Student: The target is a bacterial protein annotated as a predicted acetyltransferase, possibly just one domain of it, and the binder is a 93-residue minibinder.

The target sequence is: MNIEKLEKHPHLVPEIAEMLQAQWSDLTRWSSASEIAERLARRNSGLNKEFTLLILADDGRVSGTVSVMLYELNDIQERQYWLGEVFTPLAYRGRGIATQLIKAGIEQCRQFGISHLYLYTPDQQALYRKLGWHEIEQRQVSGEQVSVMQLTLHP

The starting design is: HRLLPGSSDEEMEEYFREHGLSDEEAALYVRLQQLIYFVLYKNPGKLPKDADEMYDGLREAGFFEIARLIADDPRAREILKLAFADAMDSVSR

Structure prediction before any mutation:
């Protein structure tokens, strides 16, 4: 499967913005496709070591995404880089797409010299634990109890 | 020539060098390309005639930060013209 950088495929931004909006439309930050597109475009300009990776299916549709972004939770200054927007449409699930994208995102972060990568999740702790993350706290995010997890990266 | 979606890192770097874009200007180009495609996608029957109409489309879509950059900086407007021309060439194929 070919992993692609969104910055090279600007024509896919509308599809991805709509997919993310549809998945998380009940959350304020993902309730507007135009606001999602703006955040994707700003991050994928590359100045801050932020990015979105994707995999295209044989039909040219996006089969999965992963993003790395600054300060998804912003209350602790040393927690800079966060993995999120991990999404695989139902039609493409069960093919290892999310795992491949997460691993590619980790590798890109390593190449950027990022030392720690964070995420939060309400229900995927076992997946991320297998990939080397460990839980560092629990908290409420948007009314939901989540685990905040950390991965330490080495060159 | 025009920069097409899916170009390699080397092709993109050469393209930006040929057009004299600084690193910050290249980042603006990449950001604009993404938002231009979003505007075109949301308005499939109403292709902008020129960069001025694309600017209006960016404002109508709510991209106020980037619209302000374009309004305030002639160089940013030149980058919009370049990104718009490339996007229109791509969608006409």
């Amino acid at each position: 499967m070919n992993i692609e950088k969104l910055e090279k495929h600007p024509h896919l931004v509308p599809e991805i913005a709509e997919m993310l909006q549809a998945q998380w439309s009940d959350l304020t930050r993902w309730s507007s496709a135009s606001e999602i597109a703006e955040r994707l475009a700003r991050r994928n300009s590359g100045l801050n070591k932020e990015f979105t990776l994707l995999i295209l299916a044989d039909d040219g549709r996006v089969s999965g995404t992963v993003s790395v972004m600054l300060y998804e939770l912003n209350d602790i200054q040393e927690r800079q880089y966060w993995l999120g927007e991990v999404f695989t449409p139902l039609a493409y699930r069960g093919r290892g797409i999310a795992t491949q994208l997460i691993k590619a995102g980790i590798e890109q972060c390593r190449q950027f010299g990022i030392s720690h990568l964070y995420l939060y999740t309400p229900d995927q702790q076992a997946l991320y634990r297998k990939l080397g993350w460990h839980e560092i706290e629990q908290r409420q995010v948007s009314g939901e109890q989540v685990s905040v997890m950390q991965l330490t990266l080495h060159p | 020539h025009r920069l097409l979606p899916g170009s390699s890192d080397e092709e993109m770097e050469e393209y930006f060098r040929e057009h004299g874009l600084s690193d910050e200007e290249a980042a603006l180009y990449v950001r604009l390309q993404q938002l231009i495609y979003f505007v075109l996608y949301k308005n499939p029957g109403k292709l902008p005639k020129d960069a001025d109409e694309m600017y209006d489309g960016l404002r109508e879509a709510g991209f106020f930060e980037i619209a302000r950059l374009i309004a305030d900086d002639p160089r940013a407007r030149e980058i919009l013209k370049l990104a718009f021309a490339d996007a229109m060439d791509s969608v006409s194929r």

How does this design sit on the target?

Tutor: All the structures and binding effects here are computed predictions, not laboratory measurements. The binder lays its second helix across a mostly helical surface. At one end, binder Ala27 and Val30 lie against target Ser45. In the middle, binder Arg31, Gln34 and Leu35 gather around target Ala41. Farther along, binder Tyr37, Phe38 and Tyr41 cover a patch that includes target Pro10 and Pro14. An early loop and the first helix meet target Lys8 and His11, while binder Phe63 rests on target Ser34 and Glu38.

Student: With the start as the current lead, what does threonine in place of the binder's Phe38 do?

Tutor: It is predicted to be severely damaging. The phenyl ring touches target Pro14, Ala33, Ser34 and Ala37, bridging two helices, and with threonine the binder has no reliable placement. A short, polar branch probably cannot fill the space among those small residues.

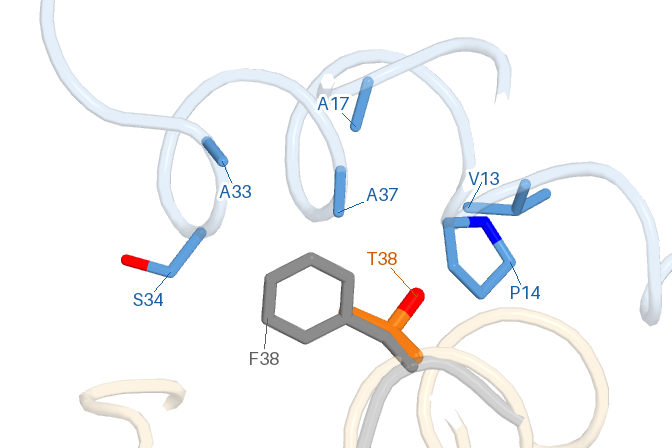
Threonine in place of Phe38 is overlaid on the earlier pose, with the old side chain gray, the new one orange and target residues, including Pro14 and Ala37, blue. Throughout, dashed lines are the polar contacts of just the one model drawn; the discussion ignores those that don't recur across predictions.

Student: What about asparagine in place of Leu35, with tyrosine in place of Phe63?

Tutor: The pair underperforms badly in silico. Binder Leu35 covers target Ala37 and Ala41, next to the patch under binder Phe63, and the variant finds no convincing pose. Both swaps add polar groups that may be costly to bury, but their effects can't be separated.

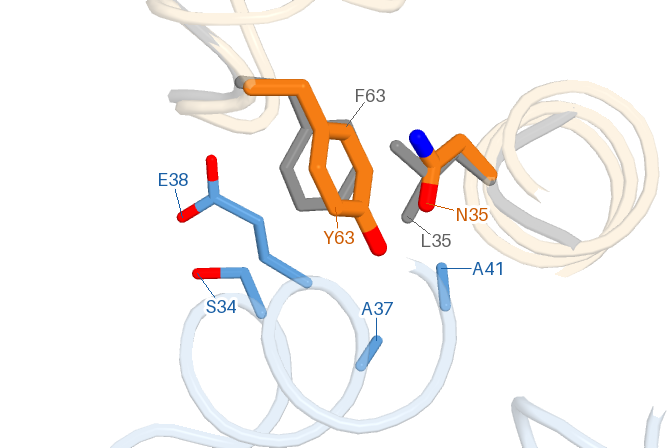
Asparagine in place of Leu35 and tyrosine in place of Phe63 are set on the earlier pose beside target Ser34, Ala37, Glu38 and Ala41.

Student: Binder Arg31 is near target Arg42, another positive charge. How does glutamate in place of Arg31 fare?

Tutor: It is predicted to be highly damaging. Despite the like charges, the arginine lies against target Ala41 and Arg42, and with glutamate the docking becomes uncertain. That packing may be worth more than relief from repulsion, and target Glu38 could repel an acid.

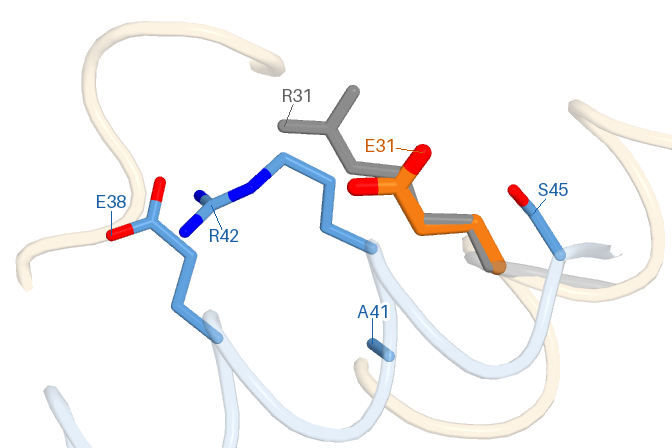
Glutamate in place of Arg31 appears on the earlier pose with target Glu38, Ala41 and Arg42.

Student: And phenylalanine in place of Tyr37, plus threonine in place of Tyr41?

Tutor: In silico, this step underperforms by a wide margin. Binder Tyr37 rests on target Pro10 and His11, while binder Tyr41 covers target Pro14 and hydrogen-bonds to target Glu18. No dependable pose remains. One swap removes a hydroxyl and the other a whole ring, and either loss could matter.

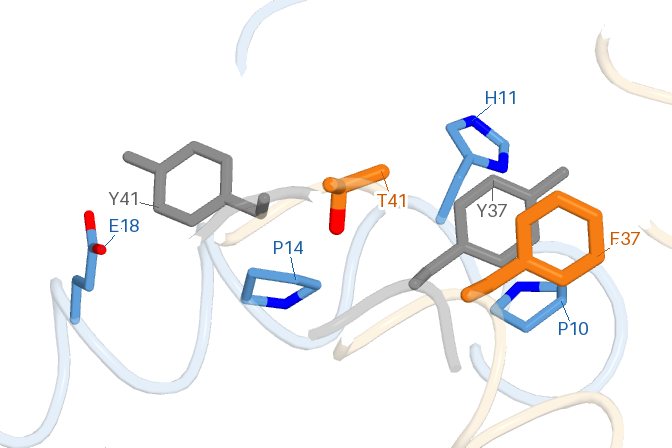
Phenylalanine in place of Tyr37 and threonine in place of Tyr41 are shown with target Pro10, His11, Pro14 and Glu18.

Student: What happens with aspartate in place of Arg31?

Tutor: That is predicted to be very damaging. The arginine's contacts with target Ala41 and Arg42 give way to an unsettled complex. Aspartate has glutamate's charge and even less reach, so the same reasoning plausibly applies.

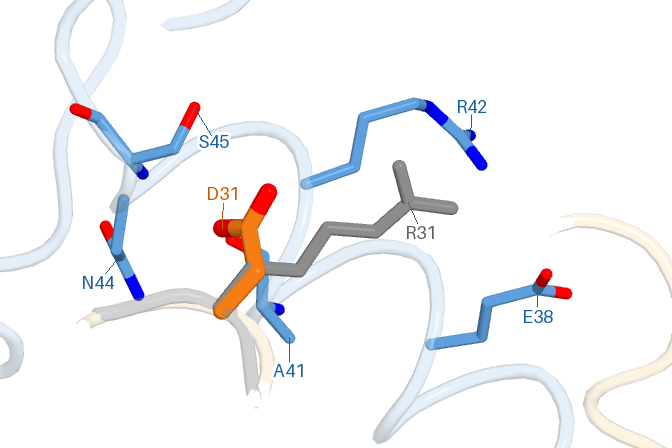
Aspartate in place of Arg31 is laid onto the earlier pose near target Glu38, Ala41 and Arg42.

Student: How about valine in place of Gln34?

Tutor: It underperforms in silico, though less drastically than the previous swaps. Valine touches target Pro10, Val13 and Ala41, just as glutamine does. Nearby, binder Val30 picks up target Asn44, and binder Leu35 loses target Ala37. Valine branches close to the backbone and may suit this helical site poorly, but the contacts give no clear explanation.

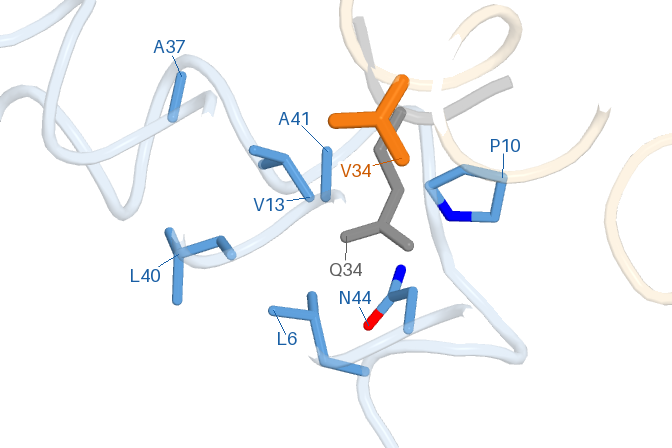
Valine in place of Gln34 is drawn with target Pro10, Val13 and Ala41.

Student: What comes of threonine in place of Pro5, in the binder's early loop?

Tutor: The swap is predicted to be strongly damaging. Proline leans on target His11, and the threonine variant cannot be placed with confidence. Proline restricts the backbone, so it may steady the loop where binder Gly6 makes a backbone hydrogen bond with target Lys8.

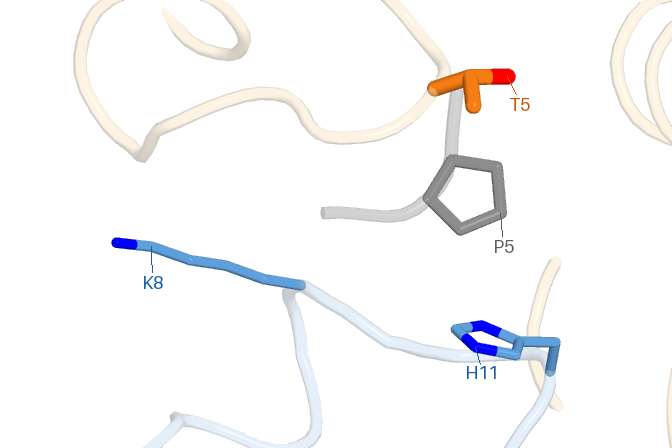
Threonine in place of Pro5 is superimposed on the earlier pose by target Lys8 and His11.

Student: Suppose a step puts lysine in place of Ala27 and alanine in place of Leu35?

Tutor: That design greatly underperforms in silico. In the current lead, binder Ala27 meets target Ser45 and Leu47, and binder Leu35 meets target Ala37 and Ala41. The variant sits differently, with neither new residue holding a consistent contact. The added charge, the lost hydrophobic bulk or both could be responsible.

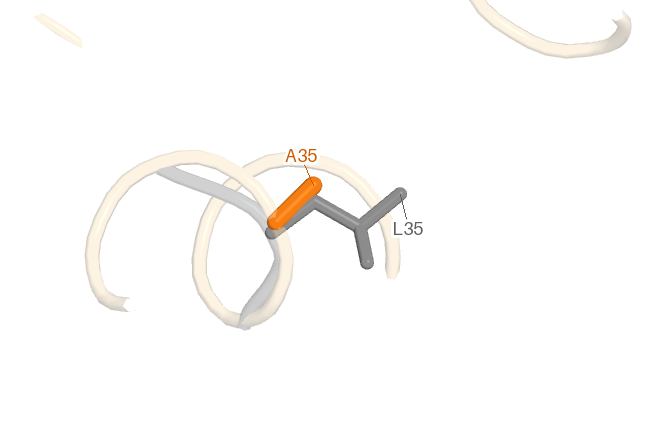
Alanine in place of Leu35 is shown with the old binder laid onto the new pose and no target residue near enough to draw.

Student: And asparagine in place of both Pro5 and Ala27?

Tutor: Together they are predicted to be severely damaging. The original residues touch target His11 at one edge of the site and target Ser45 and Leu47 at the other, whereas the variant has no trustworthy pose. Losing proline might suffice, given the threonine result, so this says little about binder position 27.

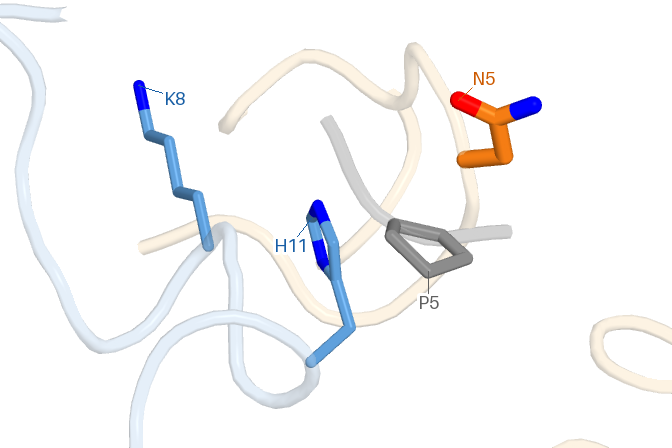
Asparagine in place of Pro5 is overlaid on the earlier pose with target Lys8 and His11.

Student: What does tyrosine in place of Ala27 do?

Tutor: It outperforms the start in silico, and this design becomes the current lead. Tyrosine keeps alanine's partners, target Ser45 and Leu47, although binder Leu35 loses touch with target Ala37. The broad ring probably covers the leucine more fully than a methyl group can.

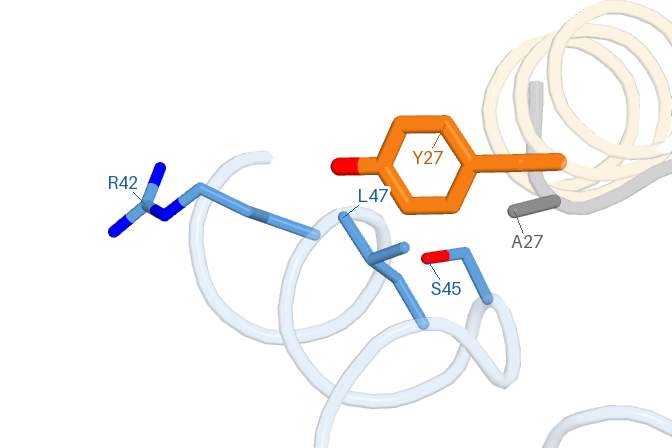
Tyrosine in place of Ala27 appears beside target Arg42, Ser45 and Leu47.

Student: With Tyr27 carried forward, what about asparagine in place of Asp9 and alanine in place of Val30?

Tutor: This pair is predicted to be highly damaging. Binder Asp9 forms a salt bridge with target Lys8, which asparagine reduces to a hydrogen bond, while also removing a like charge near target Glu7. Binder Val30 touches target Glu7 and Ser45, but alanine makes no lasting contact. Either the lost charge pairing or the lost packing could explain it.

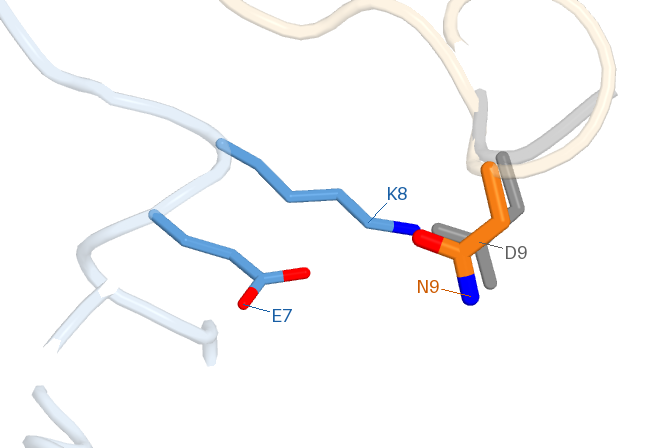
Asparagine in place of Asp9 is drawn with target Glu7 and Lys8.

Student: How does histidine in place of Phe38 do alongside leucine in place of Phe63?

Tutor: The variant heavily underperforms the current lead in silico. Between them, the two phenyl rings cover target Pro14, Ala33, Ser34, Ala37 and Glu38, and without them the placement is unreliable. Histidine is more polar and leucine lacks a flat face, but neither can be blamed alone.

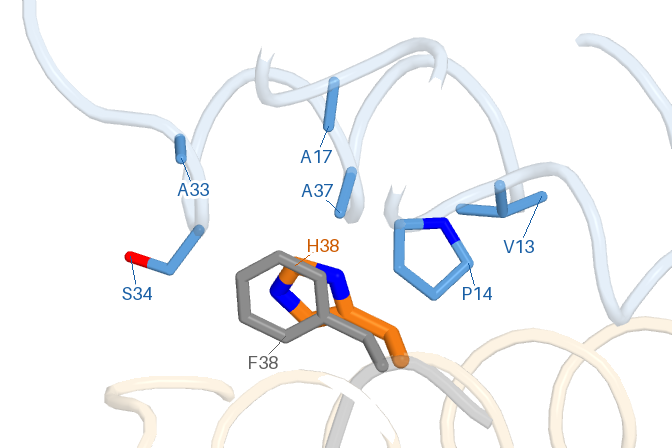
Histidine in place of Phe38 is set on the earlier pose among target Pro14, Ala33, Ser34 and Ala37.

Student: And asparagine in place of Arg31?

Tutor: It is predicted to be very damaging. Where arginine lies along target Ala41 and Arg42, asparagine yields no credible complex. Since it is neutral, negative charge cannot be the whole problem at this position. All three replacements suggest a need for arginine's length, its positive charge or both.

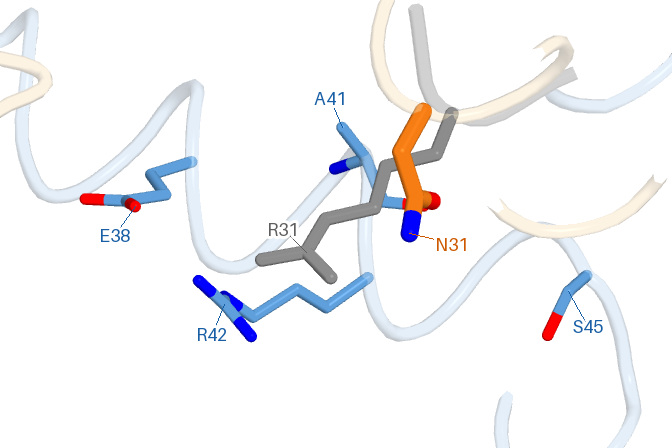
Asparagine in place of Arg31 is shown near target Glu38, Ala41 and Arg42.

Student: What follows from methionine in place of Phe38 and aspartate in place of Tyr41?

Tutor: In silico, that step underperforms sharply. Both original rings rest on target Pro14, and the variant has no well-defined pose. Methionine is hydrophobic but flexible, and aspartate would bring an acid toward target Glu18, so each is a plausible cause.

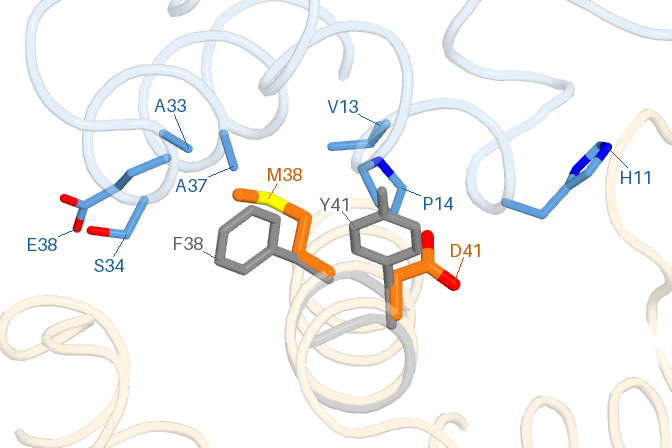
Methionine in place of Phe38 and aspartate in place of Tyr41 are laid onto the earlier pose by target Pro14, Ser34 and Ala37.

Student: What about serine in place of Tyr27, with asparagine in place of Phe38?

Tutor: The combination is predicted to be strongly damaging. Small polar groups replace the ring on target Ser45 and Leu47 and the ring between target Pro14 and Ala37, leaving the docking uncertain. Lost nonpolar coverage is a likely reason, though each swap's share is unknown.

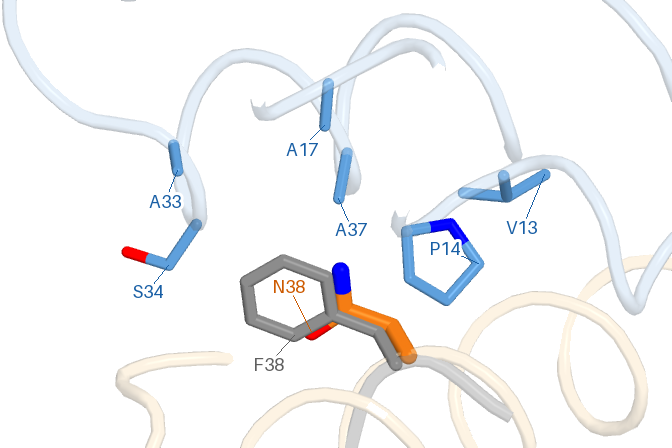
Asparagine in place of Phe38 is superimposed on the earlier pose with target Pro14, Ala33, Ser34 and Ala37.

Student: How does isoleucine in place of Val30 fare?

Tutor: It is predicted to be advantageous, and joins Tyr27 in the current lead. Valine touches target Glu7 and Ser45, while isoleucine keeps only the serine, so the contacts don't explain the gain. Its extra carbon may fit more snugly, or it may support the helix better.

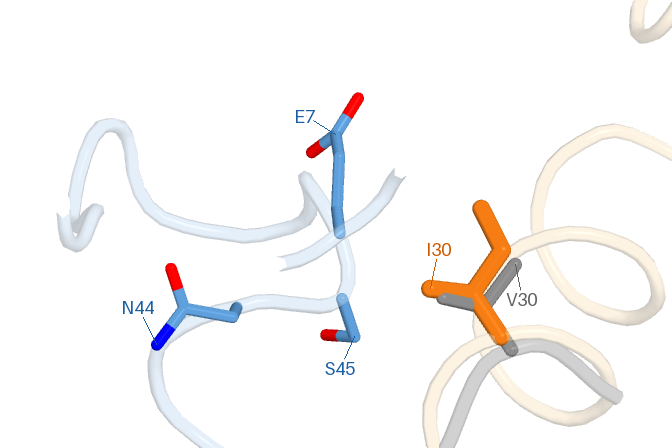
Isoleucine in place of Val30 appears with target Glu7, Asn44 and Ser45.

Student: And glycine in place of Gln34, together with tyrosine in place of Ser90?

Tutor: This design outperforms the current lead in silico, so both swaps stay. Glutamine lies against target Pro10, Val13 and Ala41 and hydrogen-bonds to the backbone of target Asn44. Glycine only grazes the first three and loses that bond. In the binder's fifth helix, Tyr90 reaches target His11, where serine has no regular partner.

Elsewhere, binder Ile30 gains target Asn44, and target Glu38 gains a salt bridge with binder Arg31 and contact with binder Leu35, while binder Tyr27 loses target Gly46. Glycine may let the helix settle differently and tyrosine may extend the interface, but neither can take the credit alone.

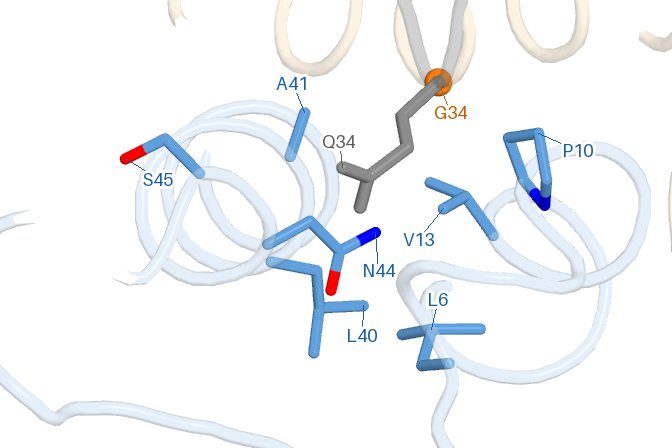
Glycine in place of Gln34 is drawn with target Pro10, Val13, Ala41 and Asn44.

Student: Which design comes out best overall?

Tutor: The one carrying Tyr27, Ile30, Gly34 and Tyr90. It far outperforms the start in silico, and its interface is predicted with confidence.

Its sequence is: HRLLPGSSDEEMEEYFREHGLSDEEAYLYIRLQGLIYFVLYKNPGKLPKDADEMYDGLREAGFFEIARLIADDPRAREILKLAFADAMDYVSR

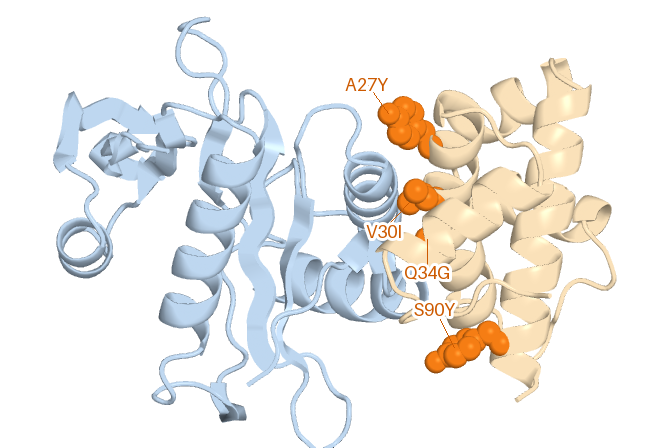
The whole final complex shows the target in pale blue and the binder in pale orange, with side chains that differ from the start as orange spheres.

Student: So what does this target want from a binder?

Tutor: The predictions favor a helix that lays large side chains over the target's prolines, alanines and serines. On the binder, single swaps support phenylalanine at 38, long and positive arginine at 31, tyrosine at 27, isoleucine at 30 and a rigid proline at 5 in the loop.

Paired swaps give less certain support for keeping the binder's aromatic Tyr37, Tyr41 and Phe63, its hydrophobic Leu35, and its acidic Asp9 facing target Lys8. Binder Gly34 and Tyr90 are favored as a pair.

The predictions argue against acids or a short amide at binder position 31, valine at 34, and trading the interface rings for small polar residues. They also caution against removing a charge merely because a like charge is nearby, since that side chain may be supplying packing the interface needs.